# Shaping a nanobody against a Rhodobacterales toxin

The target was a toxin from Rhodobacterales, or possibly one domain of it. Its binding site was largely helical, with a contribution from one strand, and mixed hydrophobic side chains with acidic ones.

Target sequence: MKELVIAPRADADLIGIYDYTSDTWGLDQADKYLDELHGRISGLVTGATVSRSAEEVGPGLRRALAGQHVVFFREDAETVKVVRVLHQRMDLGR

Starting nanobody (VHH): QVQLQESGGGLVQAGGSLRLSCTTSGRTSRIRILSWFRQAPGEEREFVGAITRLFGNTYYADSVKGRFTISRDNAKNTFYLQMNSLKTEDTAVYYCAASRRLSGRGSVEVYAYWGQGTQVTVSS

In silico complex, binder last:
């Protein structure tokens, strides 16, 4: 089973999402949404979360939808490394 | 509704190592951050380091970075502070703390749940 690694920028992205959601819709909604994101990101390790190539954004990069966000990650034989978590409207393919 | 219990404190010579444990119980499912703070006599509680519950990311105060490591064992509901290369300045009561918030990790006010503390004394 591969190790899940959250890069520093992705960690900051997740914290920002949680803070924004908490400030806008309250702590209970922020908790629910963070759990949804965690489930989708964990599914990258198990294969439950569908992803596709994001090679146009960077070499070896992949992307997957998680709620209203896109998870950008790289994967090798041992790890799934999440590098960014960006809102759909901020998707780099635009 | 969350209880925290520290253990592992004691007396150690400078340059030595010590591992603290914090066992959590109660309604822990909404806890987002678990942290270590310390307080030397006559001083304010100082942030030492933290670990996020879901993703396991760790953070450290500059004064301990490279010397202290936080880890967890979810099966035992326990997280740890491994302290290496101890200095006399590390002498303090060490507290574990828990928060439902994912941000503000260095601020005492963010943490609703605290352990009773464990004394660490580093002799020269």
């Amino acid at each position: 089973m591969k190790e899940l690694v959250i890069a520093p920028r992705a960690d900051a992205d997740l914290i920002g999402i949680y803070d924004y959601t908490s400030d806008t819709w309250g702590l209970d909604q922020a908790d629910k949404y963070l759990d949804e994101l965690h489930g989708r990101i964990s599914g990258l390790v198990t294969g439950a979360t569908v992803s596709r190539s994001a090679e146009e954004v960077g070499p070896g990069l992949r992307r997957a939808l998680a709620g209203q966000h896109v998870v950008f990650f790289r994967e090798d034989a041992e790890t799934v490394k999440v590098v960014r978590v960006l809102h759909q409207r901020m998707d780099l393919g635009r | 509704q969350v209880q925290l219990q520290e253990s592992g404190g004691g007396l150690v010579q400078a340059g030595g190592s010590l591992r603290l444990s914090c066992t959590t119980s109660g309604r822990t499912s909404r806890i987002r951050i678990l942290s270590w703070f310390r307080q030397a006599p006559g001083e304010e509680r100082e942030f030492v380091g933290a670990i996020t519950r879901l993703f396991g990311n760790t953070y450290y105060a500059d004064s301990v970075k490279g010397r202290f490591t936080i880890s967890r064992d979810n099966a035992k509901n326990t997280f740890y502070l491994q302290m290496n290369s101890l200095k006399t300045e590390d002498t303090a009561v060490y507290y574990c703390a828990a928060s439902r918030r994912l941000s503000g990790r260095g601020s005492v006010e963010v943490y609703a749940y605290w352990g009773q503390g464990t004394q660490v004394t580093v002799s020269s």

Every structure and outcome described here was computed rather than measured. Numbering is sequential along each chain, not by an antibody scheme. Each variant made replacements in the working design, the best nanobody so far.

## The CDR loops against the helices

The first variant changed L to P at position 54, N to S at 57 and L to Y at 102. L54 had rested on target L34 and H38, N57 had met target D11 and the I6 backbone, and L102 had lain against target I15 and Y18.

The model found it more likely to bind, and it became the working design. P54 kept the leucine's contacts, S57 hydrogen-bonded to target D11, and Y102 also reached target L34. The larger ring may have covered the hydrophobic surface better, though no replacement could be credited alone.

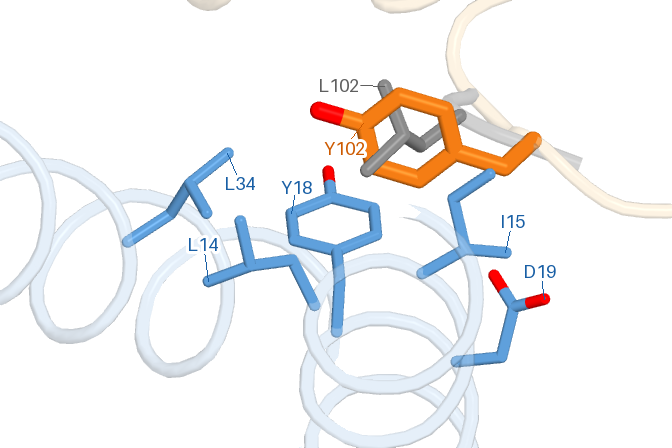
L to Y at position 102 (old side chain gray, new orange), with target I15, Y18 and L34 in blue. Here and below, any dashes link polar atoms that lie close in one sampled model; some don't hold up in repeat predictions, and the text doesn't count them.

Next came R to F at position 30, F to Y at 55 and R to K at 100. R30 had paired with target D31, F55 had nestled among target I6, L14, L34, H38 and I41, and R100 had touched target Y18 and L27. Binding was predicted to be far less likely, and no reliable placement emerged. Burying a hydroxyl in that mostly nonpolar pocket was one possible cost.

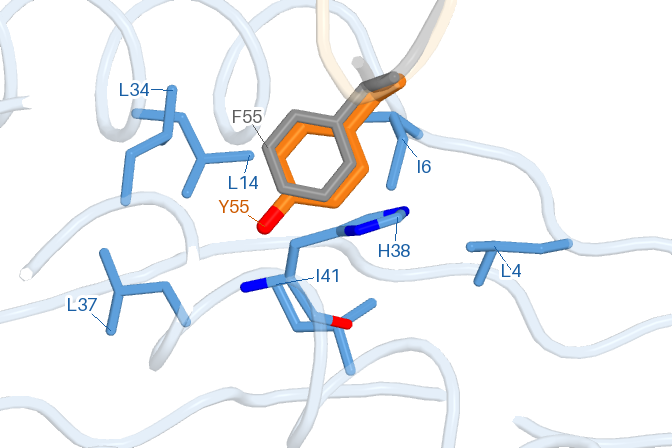
F to Y at position 55, overlaid on the earlier pose near target I6, L14 and I41.

Another variant changed R to Q at positions 30 and 32, and Y to L at 102. Both arginines had formed salt bridges with target D31, while Y102 had covered target I15, Y18 and L34. By the model, it was far less likely to bind. Q30 and Q32 hydrogen-bonded to target D28 and D31 respectively, and L102 fell short of target L34. New salt bridges from binder R53 and R100 apparently did not compensate.

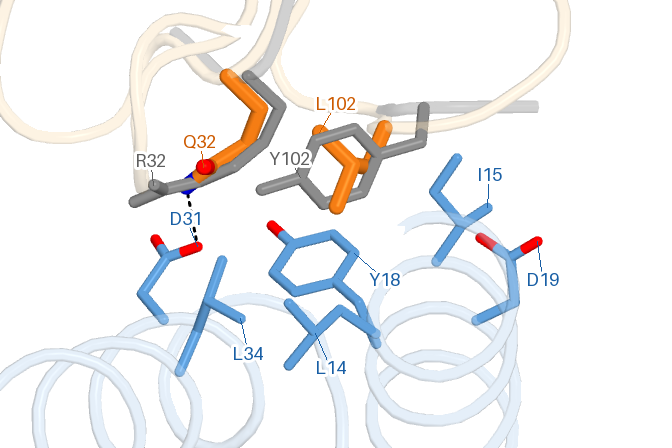
Y to L at position 102 and R to Q at 32, near target Y18, D31 and L34.

R to S at position 30 was combined with G to N at 104 and V to T at 110. Only R30 had held a steady contact, with target D31. This variant came out more likely to bind in the model, and all three replacements were carried forward. S30 merely grazed target D31, while binder R100 gained a salt bridge to target D28. The bridge from position 30 thus seemed dispensable.

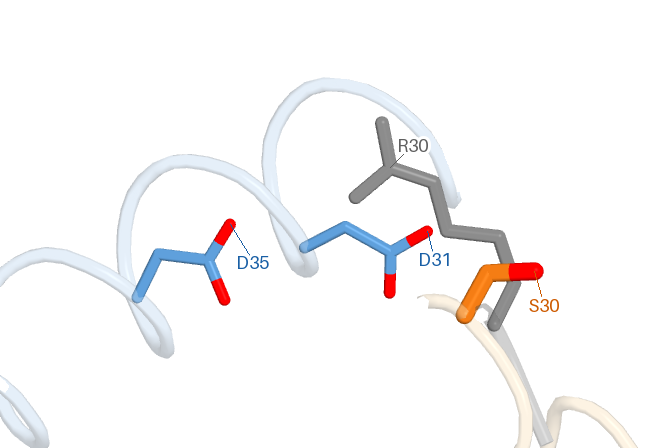
R to S at position 30, beside target D31 and D35.

## Around target D11 and I15

In CDR2, R to S at position 53 accompanied S to D at 57 and Y to H at 59. R53 had brushed target L34, and S57 and Y59 had hydrogen-bonded to target D11. The model rated binding far less likely and could not place the nanobody with confidence. An aspartate facing target D11 would plausibly have been repelled.

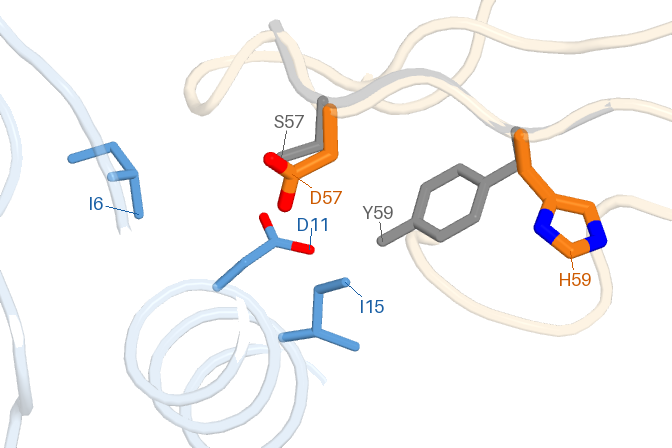
S to D at position 57 and Y to H at 59, overlaid on the earlier pose near target D11.

In CDR3, R to P at position 105, S to R at 107 and E to D at 109 replaced residues that lacked steady target contacts. The result was predicted more likely to bind and became the working design. P105 only skimmed target I15, but binder R32 gained a bridge to target D35 and binder Y102 reached target L14, while binder R100 loosened its hold. Proline may have steadied the loop, although the contacts did not establish a cause.

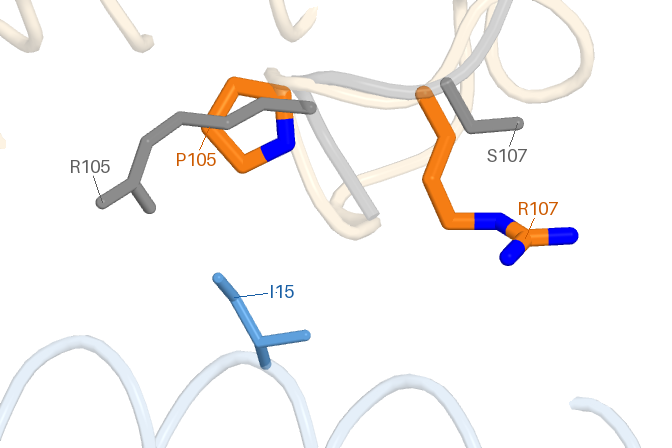
R to P at position 105 and S to R at 107 near target I15, with the old binder overlaid on the new pose.

## The hydrophobic surface and its edges

Three reversions followed: P to L at position 54, Y to L at 102 and N to G at 104. P54 had sat against target L34 and H38, and N104 had grazed target I15. Y102 had spanned target L14, I15, Y18 and L34 while hydrogen-bonding to D11. Modelled binding became far less likely, with no dependable pose. Leucine could offer neither the tyrosine's hydroxyl nor its reach, which probably contributed.

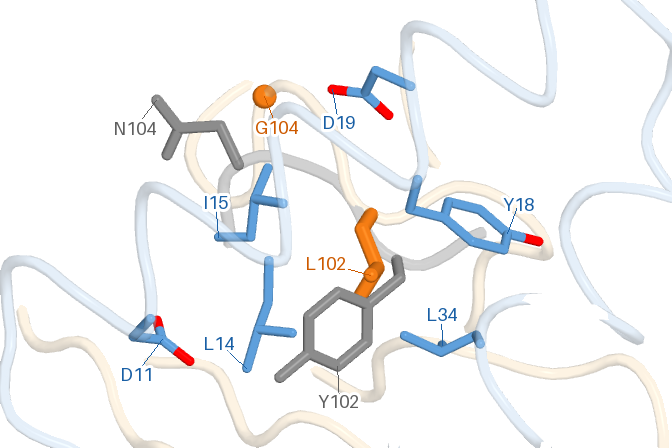
Y to L at position 102 and N to G at 104, near target D11, I15 and Y18.

Y to W at position 102 came with S to N at 103 and P to E at 105. Beside the tyrosine's broad contacts, S103 and P105 had only brushed target I15. The model judged this variant far less likely to bind and found no convincing arrangement. Tryptophan may have been too bulky, or the loop may have missed its proline.

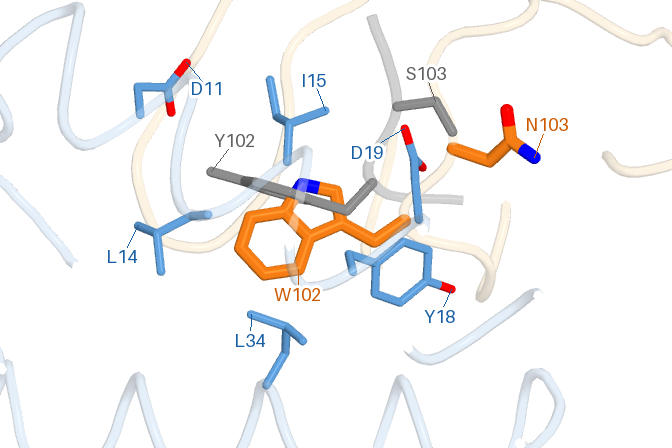
Y to W at position 102 and S to N at 103, near target I15, Y18 and D19.

The next variant changed S to R at position 30, P to L at 54 and N to G at 104. S30 had lacked a steady partner, P54 had met target L34 and H38, and N104 had skimmed target I15. It was far less likely to bind, according to the model. Yet R30 regained its bridge to target D31, and L54 kept the proline's contacts and added a backbone hydrogen bond to target H38. Binder R32 left target L34, but the contacts explained the drop poorly.

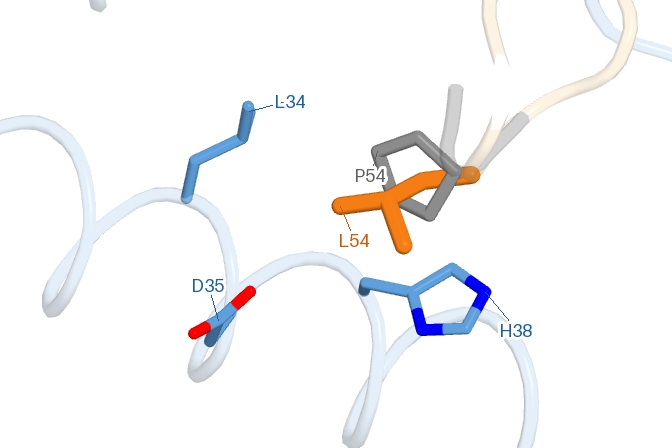
P to L at position 54, beside target L34, D35 and H38.

Three rings were then exchanged: F to Y at position 55, Y to F at 59 and Y to H at 102. F55 had filled the hydrophobic pocket, and both tyrosines had hydrogen-bonded to target D11. The prediction made binding far less likely and left the pose uncertain. Removing hydroxyls near the aspartate while adding one in the pocket probably suited neither site.

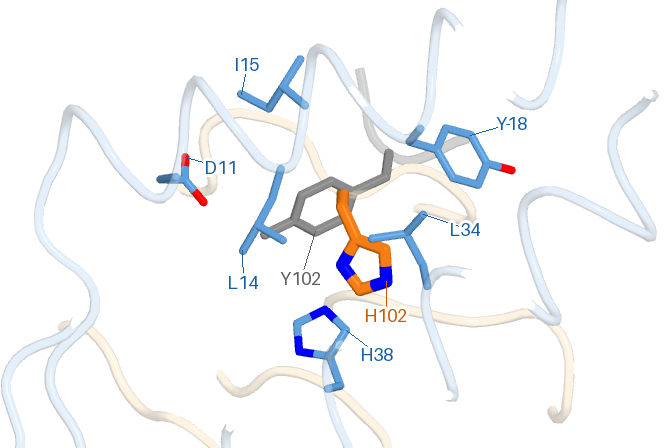
Y to H at position 102, near target D11, L14 and Y18.

R to N at position 32 joined P to H at 54 and F to L at 55. R32 had bridged target D31 and D35, while P54 and F55 had shared target L34 and H38. The modelled chance of binding fell sharply. The nanobody adopted a different pose, with N32 bonding to target H38, and H54 and L55 moving to target L4 and S42. The old residues may together have fixed its orientation.

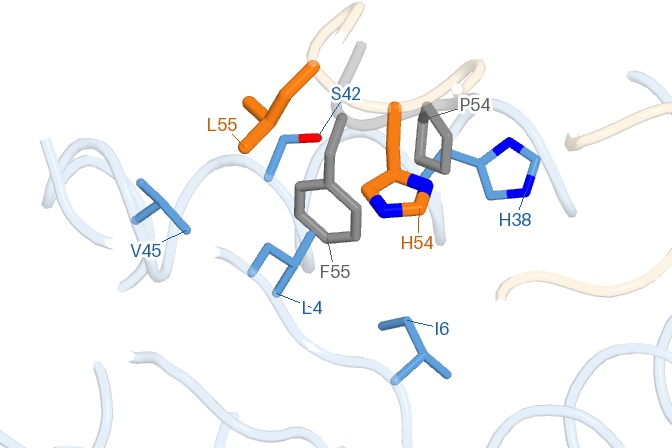
F to L at position 55 and P to H at 54 near target L4, S42 and V45, with the old binder overlaid on the new pose.

## Between target D11 and H38

P to L at position 54, S to N at 57 and Y to L at 102 restored starting residues. P54 had touched target L34 and H38, while S57 and Y102 had bonded to target D11. Binding was far less likely by the model, which offered no trustworthy pose. The later replacements apparently could not substitute for this trio.

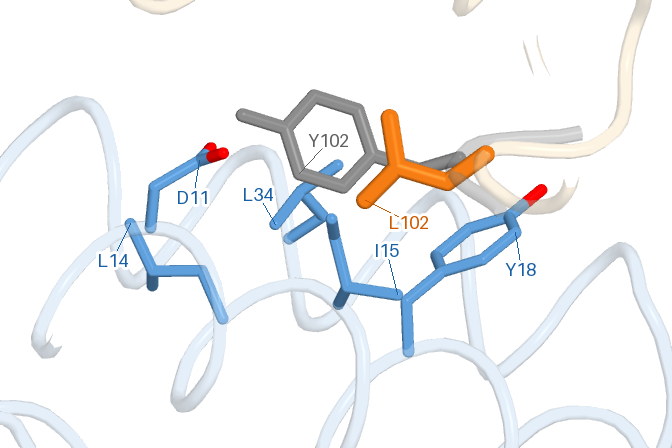
Y to L at position 102, among target D11, I15 and L34.

A related variant altered the same contacts through P to N at position 54, S to N at 57 and Y to L at 102. It too was predicted far less likely to bind and lacked a reliable placement. A polar residue at 54 therefore did not rescue the other two reversions.

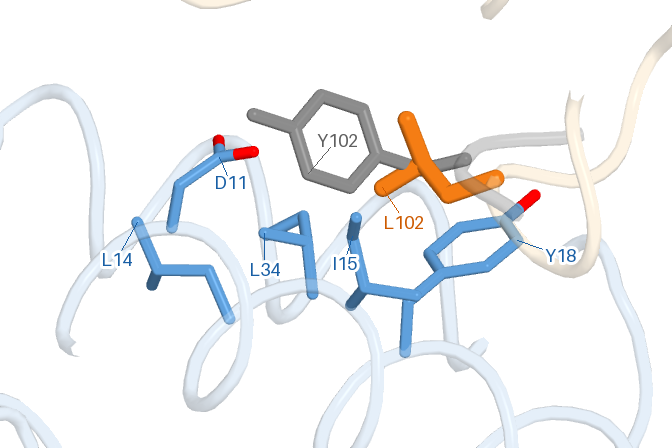
Y to L at position 102, facing target L14, I15 and Y18.

P to M at position 54, S to T at 57 and Y to R at 59 changed the residue on target L34 and H38 and two partners of target D11. The model considered this variant far less likely to bind. M54 and T57 preserved their predecessors' contacts, but R59 only grazed target I15, and binder F55 lost target L34. The missing tyrosine bond or proline rigidity may have mattered.

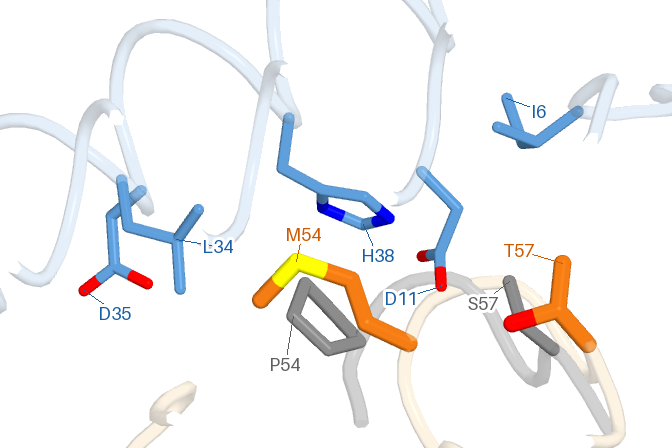
P to M at position 54 and S to T at 57, near target D11, L34 and H38.

Next were F to L at position 55, Y to H at 59 and P to L at 105. The old residues had, respectively, filled the pocket, bonded to target D11 and brushed target I15. Predicted binding was far less likely, without a settled pose. The shorter side chains at 55 and 59 perhaps failed to reach their partners.

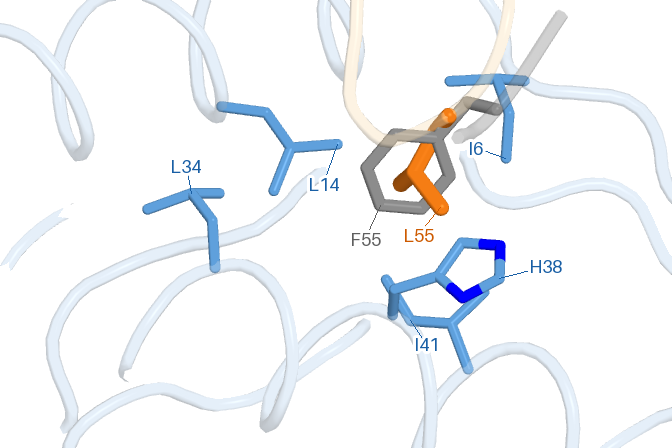
F to L at position 55, among target I6, L14, H38 and I41.

P to I at position 54 was tried with Y to L at 59 and Y to F at 102. The proline had lain on target L34 and H38, and both tyrosines had bonded to target D11. In the model this variant was far less likely to bind, and its placement was unclear. F102 retained a ring, but losing both hydroxyls plausibly left target D11 short of partners.

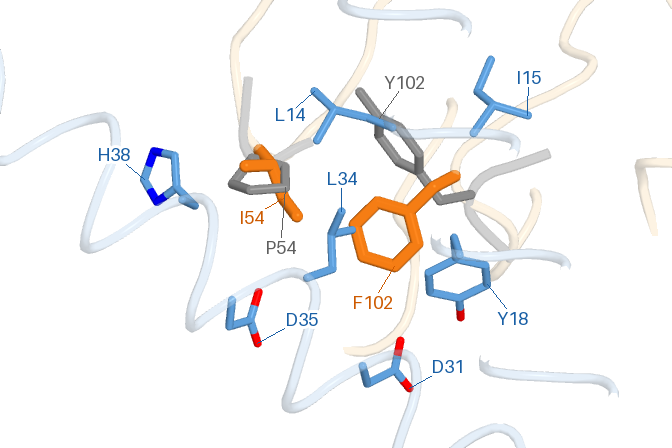
Y to F at position 102 and P to I at 54, overlaid on the earlier pose near target Y18, L34 and H38.

## The acidic rim and the neighbouring pocket

Another variant changed P to T at position 54, R to V at 100 and Y to M at 102. R100 had lightly touched target Y18 and D31, while P54 and Y102 had both leaned on target L34. The model placed it nowhere securely and rated it far less likely to bind. Flexible methionine may have been a poor substitute for a flat, hydrogen-bonding ring.

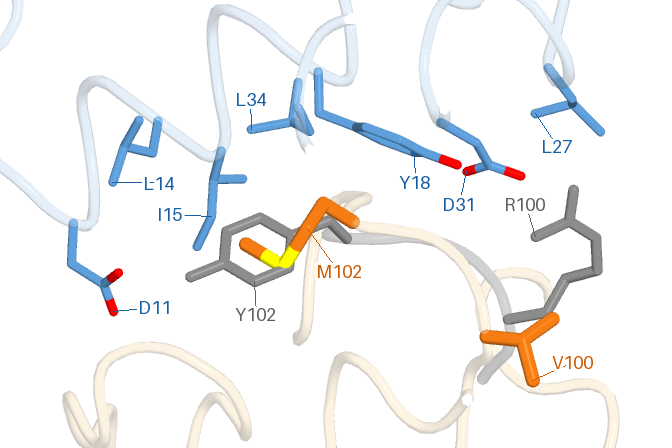
Y to M at position 102 and R to V at 100, near target Y18, L27 and D31.

R to H at position 32, F to D at 55 and Y to M at 102 replaced the partner of target D31 and D35, the pocket residue and the ring over target I15 and Y18. Binding was computed to be far less likely, with no credible pose. Burying a carboxylate and giving up arginine's charge were both probable penalties.

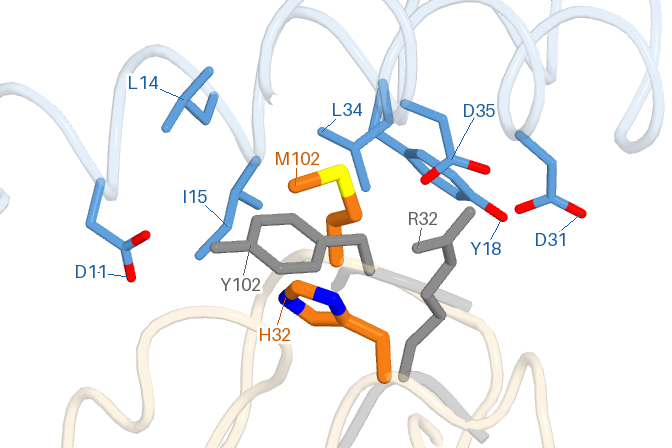
Y to M at position 102 and R to H at 32, overlaid on the earlier pose near target Y18, D31 and D35.

R to N at position 32 was also combined with F to I at 55 and Y to H at 59. The old residues had engaged target D31 and D35, the pocket and target D11, respectively. By the model, this variant was less likely to bind. N32 hydrogen-bonded to target Y18 and D31, I55 retained only target H38, and neither H59 nor binder S57 bonded to target D11. New salt bridges from binder R53 and R100 seemingly could not offset these losses.

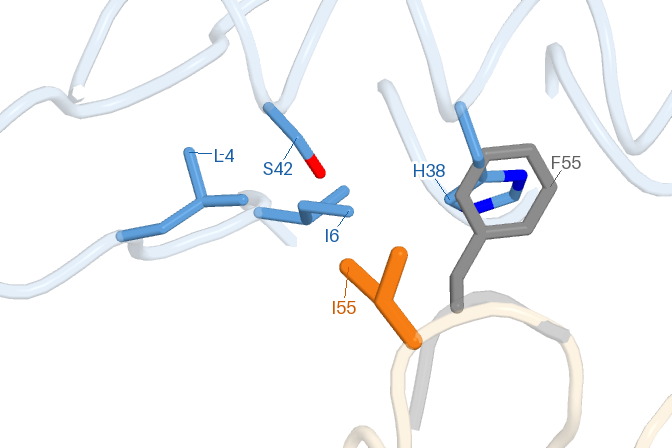
F to I at position 55 near target I6 and H38, with the old binder overlaid on the new pose.

## The whole interface

The best design was the sixth variant, which the model rated far more likely to bind than the start and placed with confidence. It carried the new residues S30, P54, S57, Y102, N104, P105, R107, D109 and T110.

Final nanobody: QVQLQESGGGLVQAGGSLRLSCTTSGRTSSIRILSWFRQAPGEEREFVGAITRPFGSTYYADSVKGRFTISRDNAKNTFYLQMNSLKTEDTAVYYCAASRRYSNPGRVDTYAYWGQGTQVTVSS

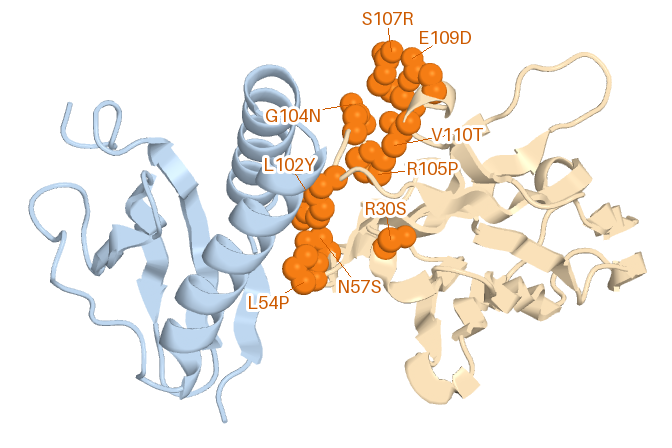
The final complex, with the target pale blue, the binder pale orange and side chains differing from the start as orange spheres.

Because replacements always came in threes, individual preferences remained inferences. The predictions favored two aromatic anchors on the binder: F55 in the pocket formed by target I6, L14, L34, H38 and I41, and Y102 across target L14, I15, Y18 and L34. They also favored compact P54 against target L34 and H38, hydroxyl-bearing residues at binder positions 57, 59 and 102 around target D11, and positively charged R32 facing target D31 and D35. Binder R101 added packing against target L27.

The predictions disfavored combinations that put a polar or smaller side chain at 55, replaced the proline at 54 or tyrosine at 102, removed the charge at 32, or met target D11 with an acid or fewer hydroxyls. Extra salt bridges at the rim did not make up for disturbing this core.